Client: How does a small helical protein grip a surface crowded with acidic side chains? My target is the gas vesicle synthesis protein GvpO from Micromonosporaceae.

Target sequence: MTGLVAHLHGGPLDGVDRQLAGATDELVEFTHESRDGTWYVEYRRVRRDDDGWHYEATGEMEKQDEE

Starting 84-residue minibinder: NSDGLPVMPEAAAKIQTGHRLLLQLRDVVRATPLDPGRFDRLLTEIRRLIDETAALDANARGSVPFMRGRAAHLVRRFRARLAQ

In silico complex, binder last:
């Protein structure tokens, strides 16, 4: 089984690569661990090349509630 | 997704559906007015998908905790909005 690589652009995960669960949805969320907590950050699929799919931050994000 | 390890195709499909429904649930939590009926229906389906995914493939370990955590957060946010 092979995962797909998402190349992230913009936002707090700019330049980060993440594995996808085998399908490329138009919108995805990833967790981002920061000093002030965990965030849910939204990315939108924008193009595909030989290195995989490229996603761009939409600007939507939410801080996960503390405990 | 952020911790997406390679998984069996059936589990991957359930994860994909679950992530999509979680975005819809988020939209319901943000909506004005709140729609408790739609919230409950989405949450029920999301929980079913999480349980089925967890039963199906140990390699889905990163995706299942993500979906559980996101759903729990949205439940707390929805309840907080209802209390306002």
């Amino acid at each position: 089984m092979t995962g797909l690589v998402a190349h992230l652009h913009g936002g707090p995960l700019d330049g980060v690569d993440r594995q996808l669960a085998g399908a490329t949805d138009e919108l995805v969320e990833f967790t981002h661990e920061s000093r002030d907590g965990t965030w849910y950050v939204e990315y939108r699929r924008v193009r595909r090349d030989d290195d995989g799919w490229h996603y761009e931050a939409t600007g939507e994000m939410e801080k996960q509630d503390e405990e | 997704n952020s911790d997406g390890l390679p998984v069996m195709p059936e589990a991957a499909a359930k994860i994909q559906t679950g992530h999509r429904l979680l975005l819809q649930l988020r939209d319901v939590v943000r909506a004005t007015p709140l729609d408790p009926g739609r919230f409950d229906r989405l949450l029920t389906e999301i929980r079913r998908l999480i349980d089925e995914t967890a039963a199906l493939d140990a390699n889905a370990r990163g995706s299942v905790p993500f979906m559980r955590g996101r759903a729990a957060h949205l439940v707390r946010r929805f309840r907080a909005r209802l209390a306002q």

Consultant: Burying a carboxylate costs it water, so a binder must offer charges or hydrogen bonds in exchange, while fitting the nonpolar groups nearby. This design faces the site with helices 1 and 3. All structures and binding outcomes here come from a prediction model, not from measurement.

Client: Each mutant is compared with the parent sequence, the best design so far. What about binder Asn1 to Thr, in a loop with no steady target contact?

Consultant: Computed binding is about unchanged, and the parent stays. Thr1 finds no lasting partner either.

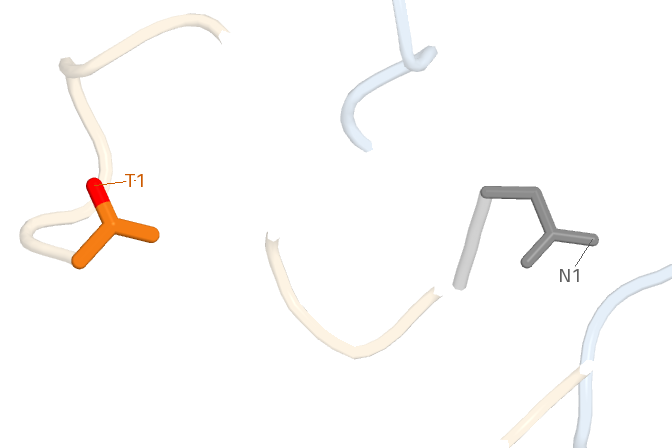
Asn1 to Thr, with no target residue near enough to draw; close-ups show old side chains gray, new ones orange and target residues blue. Here and below, any dashes link polar atoms that lie close in one sampled model; the description keeps to bonds found in a majority of the models.

Client: And Asn1 to Met with Leu23 to Arg? Leu23, in helix 1, rests against the target's Leu27 and Glu29.

Consultant: This mutant is predicted to bind worse and is dropped. Met1 stays unengaged. Arg23 touches Leu27 and hydrogen-bonds to its backbone, but loses Glu29, and the binder shifts. A long, charged side chain may fit poorly here, though the swaps are not separated.

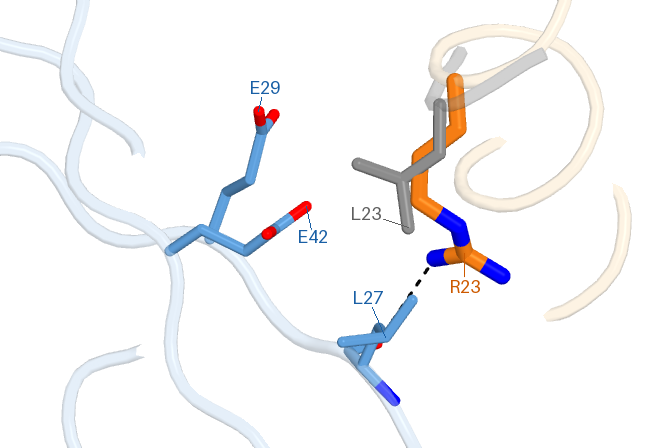
Leu23 to Arg, beside target Leu27, Glu29 and Glu42.

Client: Ile15 in helix 1 contacts target Ala21, and Gly69 in helix 3 grazes target Tyr40. Suppose Ile15 goes to Phe and Gly69 to Asn?

Consultant: The calculation disfavors the pair, so the parent stands. Both keep the same partners, and new contacts even appear elsewhere, leaving the decline unexplained.

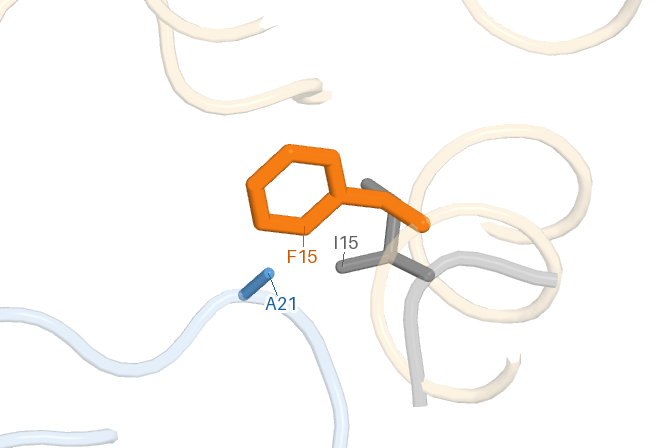
Ile15 to Phe, beside target Ala21.

Client: What of His73 to Gln? This helix 3 histidine lies against target Tyr40, Gln64 and Asp65, and hydrogen-bonds to the Asp65 backbone.

Consultant: Computed binding goes up, and this becomes the parent sequence. Gln73 gives up Tyr40, keeps the rest, and adds hydrogen bonds to Glu62 and the Lys63 backbone. A flexible amide probably suits this polar stretch better than the ring.

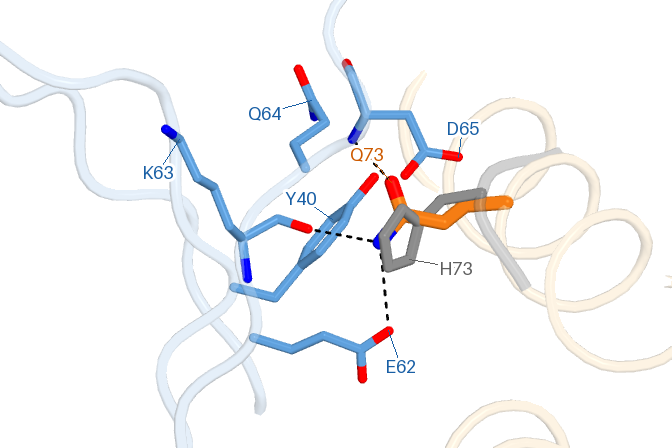
His73 to Gln, among target Tyr40 and Glu62 through Asp65.

Client: How about Arg70 to Lys with Arg77 to Lys, in helix 3? Arg70 forms salt bridges with target Glu29 and Glu62 and touches Tyr40. Arg77 bridges Glu62 and Asp65 and bonds to the Lys63 backbone.

Consultant: Predicted binding is worse, and both arginines stay. Lys70 keeps Glu29 and Tyr40 but loses Glu62, while Lys77 holds only Glu62. The charge is the same, so arginine's broad guanidinium, able to engage several partners at once, probably matters at one or both positions.

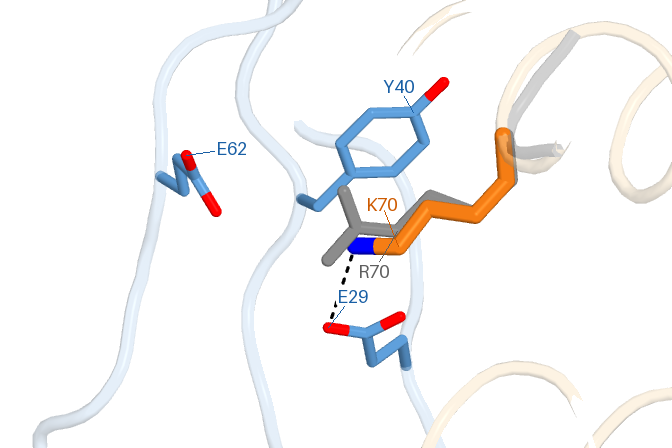
Arg70 to Lys, near target Glu29, Tyr40 and Glu62.

Client: Gln16 in helix 1 touches target Ala23 and Asp25, hydrogen-bonding to the latter. Does Gln16 to Lys matter?

Consultant: Computed binding holds about level, so Gln16 remains. Lys16 lies along Ala23, Thr24 and Asp25 without a salt bridge, and binder Gln73 loses its bond to Glu62. Merely placing a charge near an acid seems to earn little.

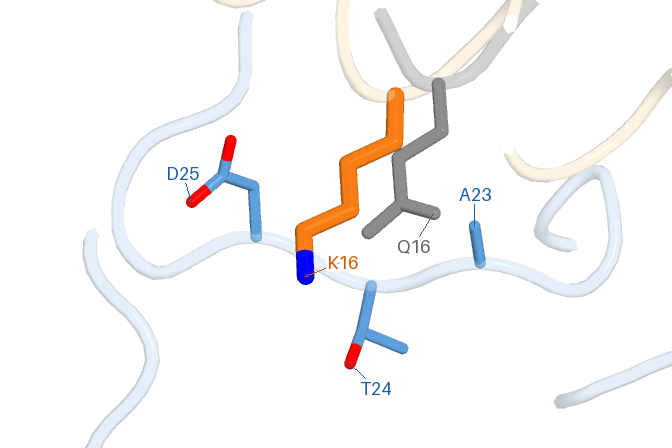
Gln16 to Lys, beside target Ala23, Thr24 and Asp25.

Client: And Asn1 to Met alone? In the current parent, Asn1 touches target Phe30.

Consultant: The calculation shows no real preference, and the parent is kept. Met1 has no steady contact, so touching Phe30 looks dispensable. This also points to Arg23 as the likelier liability in the earlier pair.

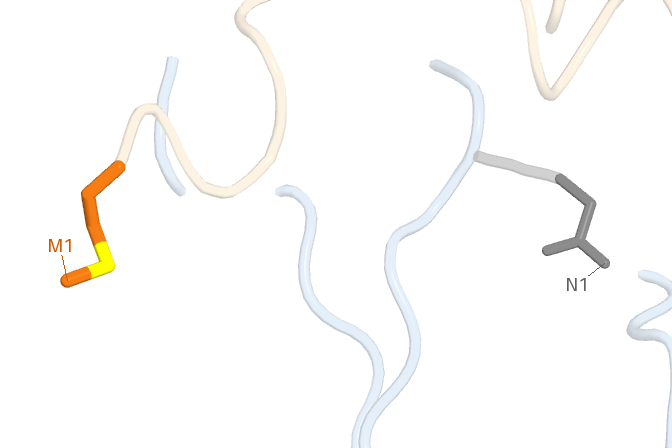
Asn1 to Met, with no target residue near enough to draw.

Client: Arg26 in helix 1 forms salt bridges with target Glu29 and Glu42. What does Arg26 to Asn do?

Consultant: Computed binding goes down sharply, and the swap is discarded. Asn26 only brushes Glu62. Short and neutral, it presumably can neither reach nor compensate the two carboxylates.

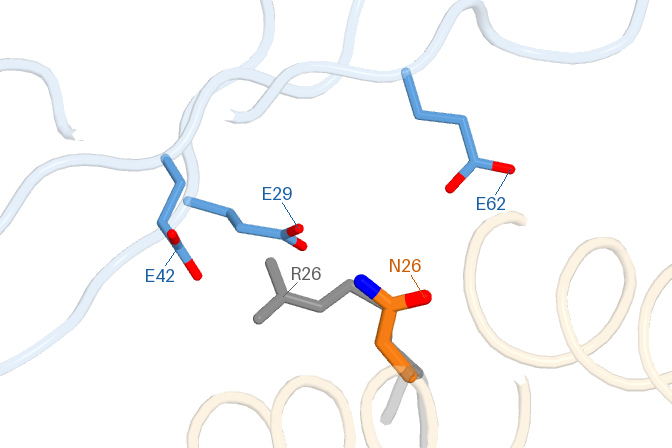
Arg26 to Asn, with target Glu29, Glu42 and Glu62.

Client: Take Arg30 to Tyr with Arg76 to Lys. Arg30, in helix 1, pairs with target Glu60 and Glu62, and Arg76, in helix 3, with Asp65.

Consultant: The mutant is disfavored by the calculation and set aside. Tyr30 touches and hydrogen-bonds to Glu62, while Lys76 hardly reaches Asp65. Lost salt bridges are the likely cost, though neither swap can be singled out.

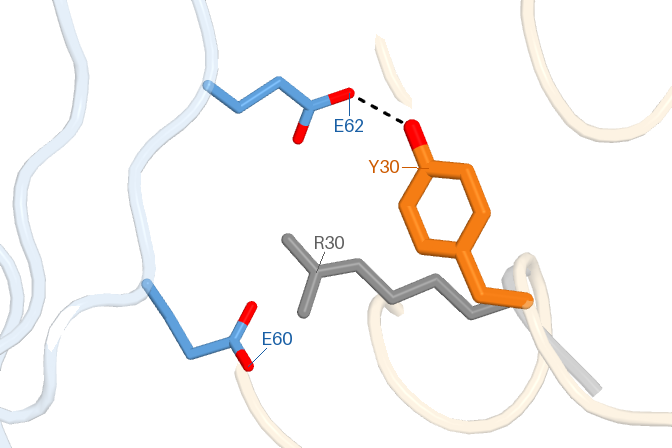
Arg30 to Tyr, beside target Glu60 and Glu62.

Client: What about Gln73 to Leu? The glutamine bonds to target Glu62 and the Lys63 and Asp65 backbone, and touches Gln64 and Asp65.

Consultant: It is predicted to bind worse, so Gln73 stays. Leu73 fits against Tyr40, Gln64 and Asp65 but makes no hydrogen bonds. Filling the space apparently cannot replace a polar partner for the target's backbone.

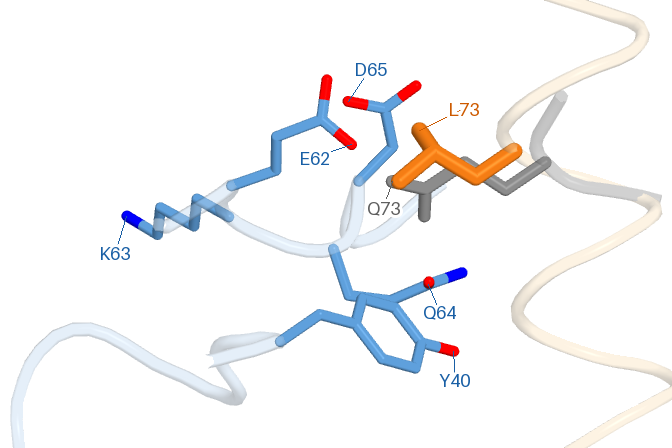
Gln73 to Leu, among target Tyr40 and Glu62 through Asp65.

Client: And Asp27 to Ala in helix 1, with Pro65 to Arg in helix 3? Neither binder residue steadily touches the target.

Consultant: The calculation favors this mutant, making it the new parent. Neither new residue makes steady contact, though binder Phe66 now rests on target Glu29. Both swaps make the binder more positive, which may suit an acidic target, and either could steady its helix. The contacts cannot settle which matters.

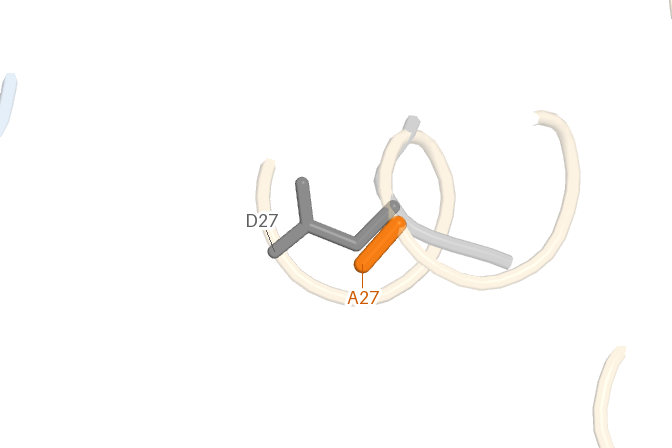
Asp27 to Ala, with no target residue near enough to draw.

Client: Consider Val7 to Leu with Leu23 to Val. Loop residue Val7 skims target Met1 and Ala21, while Leu23 sits on Leu27 and Glu29.

Consultant: This is predicted to bind far worse and is not kept. Leu7 has no steady partner, Val23 reaches only Leu27, and binder Arg30 loses its bridge to Glu62. Valine, like arginine before, misses Glu29, suggesting that leucine's shape matters, although Leu7 may share the blame.

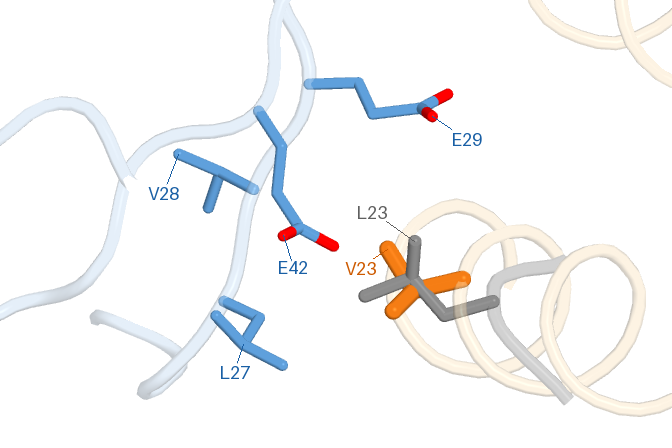
Leu23 to Val, near target Leu27, Val28, Glu29 and Glu42.

Client: How do His19 to Gln and Gln73 to Asn fare together? His19 in helix 1 has no steady contact, while Gln73 has its bonds to target Glu62 and the Lys63 and Asp65 backbone.

Consultant: Computed binding goes up, and both pass into the parent sequence. Binder Gln19 stays unengaged. Asn73 touches Tyr40, Gln64 and Asp65, keeping only the Asp65 backbone bond, and binder Arg20 now meets target Asp25. The shorter amide may balance fit with hydrogen bonding, but the credit cannot be divided.

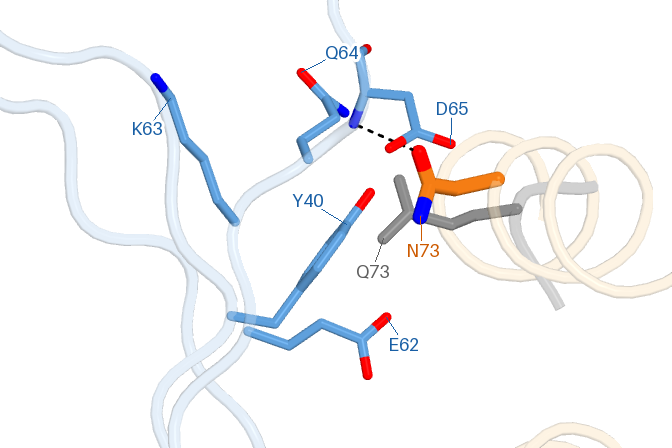
Gln73 to Asn, among target Tyr40 and Glu62 through Asp65.

Client: And Pro6 to Ile? That loop proline just grazes target Met1.

Consultant: Predicted binding hardly moves, so Pro6 remains. Ile6 brushes Gly3 instead, probably too marginal a contact to count.

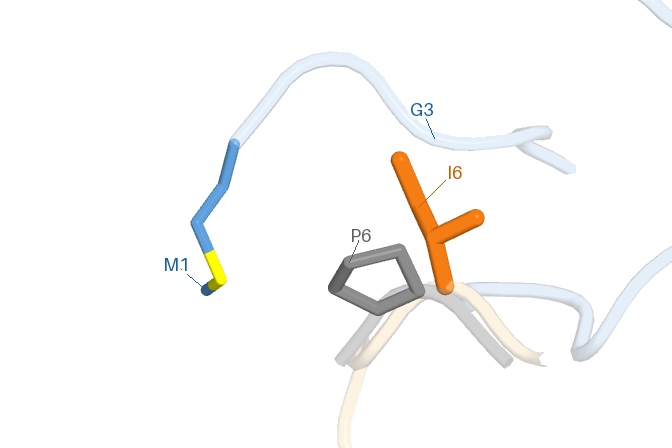
Pro6 to Ile, near target Met1 and Gly3.

Client: What about Ala12 to Ser with Leu74 to Arg? Ala12 in helix 1 lightly touches target Ala21 and Gly22, and Leu74 in helix 3 skims Glu62.

Consultant: The calculation rates it about even with the parent, which stays. Ser12 keeps the same faint contacts. Arg74 bridges Glu29 and Glu62, while binder Ile15 loses Ala21. Other arginines already serve those acids, so another may add little.

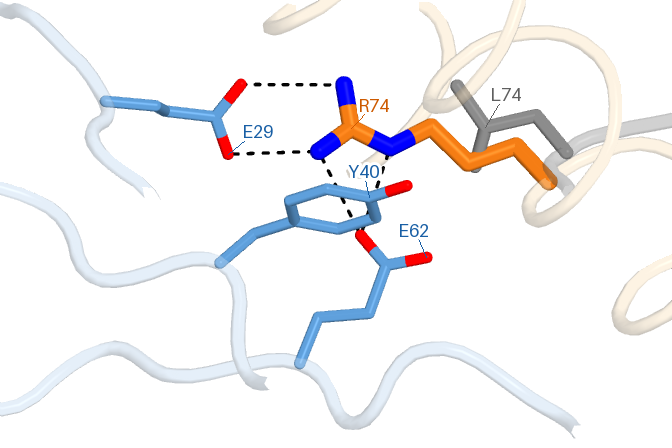
Leu74 to Arg, near target Glu29, Tyr40 and Glu62.

Client: And Arg26 to Phe, where the arginine bridges target Glu29 and Glu42?

Consultant: Computed binding goes down steeply, and the swap is rejected. No reliable bound arrangement emerges, so contacts cannot be described. With both a small polar residue and a large aromatic one disfavored, this spot probably needs a long, positive side chain.

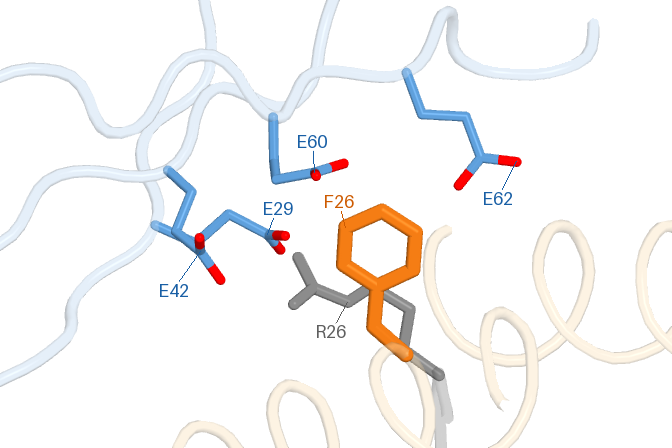
Arg26 to Phe, with target Glu29, Glu42, Glu60 and Glu62.

Client: Which design comes out best overall?

Consultant: The one carrying His19 to Gln, Asp27 to Ala, Pro65 to Arg and His73 to Asn. It is predicted to bind far better than the start, with a confidently modelled interface.

Final sequence: NSDGLPVMPEAAAKIQTGQRLLLQLRAVVRATPLDPGRFDRLLTEIRRLIDETAALDANARGSVRFMRGRAANLVRRFRARLAQ

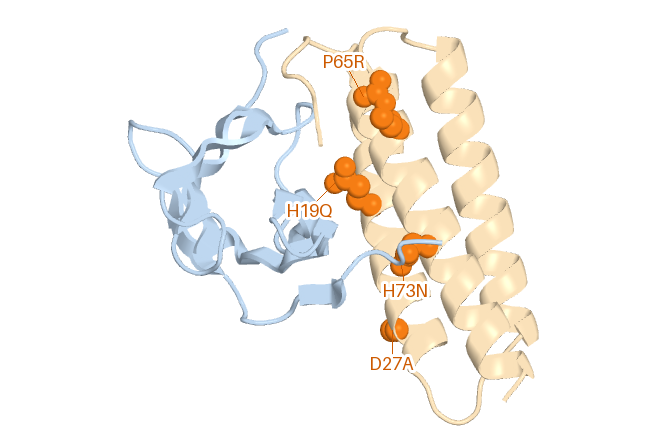
The final complex, with the target pale blue, the binder pale orange and side chains that differ from the start as orange spheres.

Client: So what does this target want from a binder?

Consultant: The predictions favor arginines that each span two target acids. Binder Arg26, facing Glu29 and Glu42, has the clearest support. Arg30 serves Glu60 and Glu62, Arg70 serves Glu29 and Glu62, and Arg77 serves Glu62 and Asp65, though these were changed only in paired swaps.

They also favor leucine at binder position 23, against target Leu27 and Glu29, and an amide at 73 that bonds to the target's Asp65 backbone. Binder Phe66, never varied, covers target Glu29, Thr31 and Tyr40. Positions 1, 6 and 16 tolerate the swaps tried.

The calculations argue against neutral residues at 26, leucine at 73, and trading both Arg70 and Arg77 for lysine. Extra positive charge may help overall, but adding it beside acids that already have partners shows no predicted gain.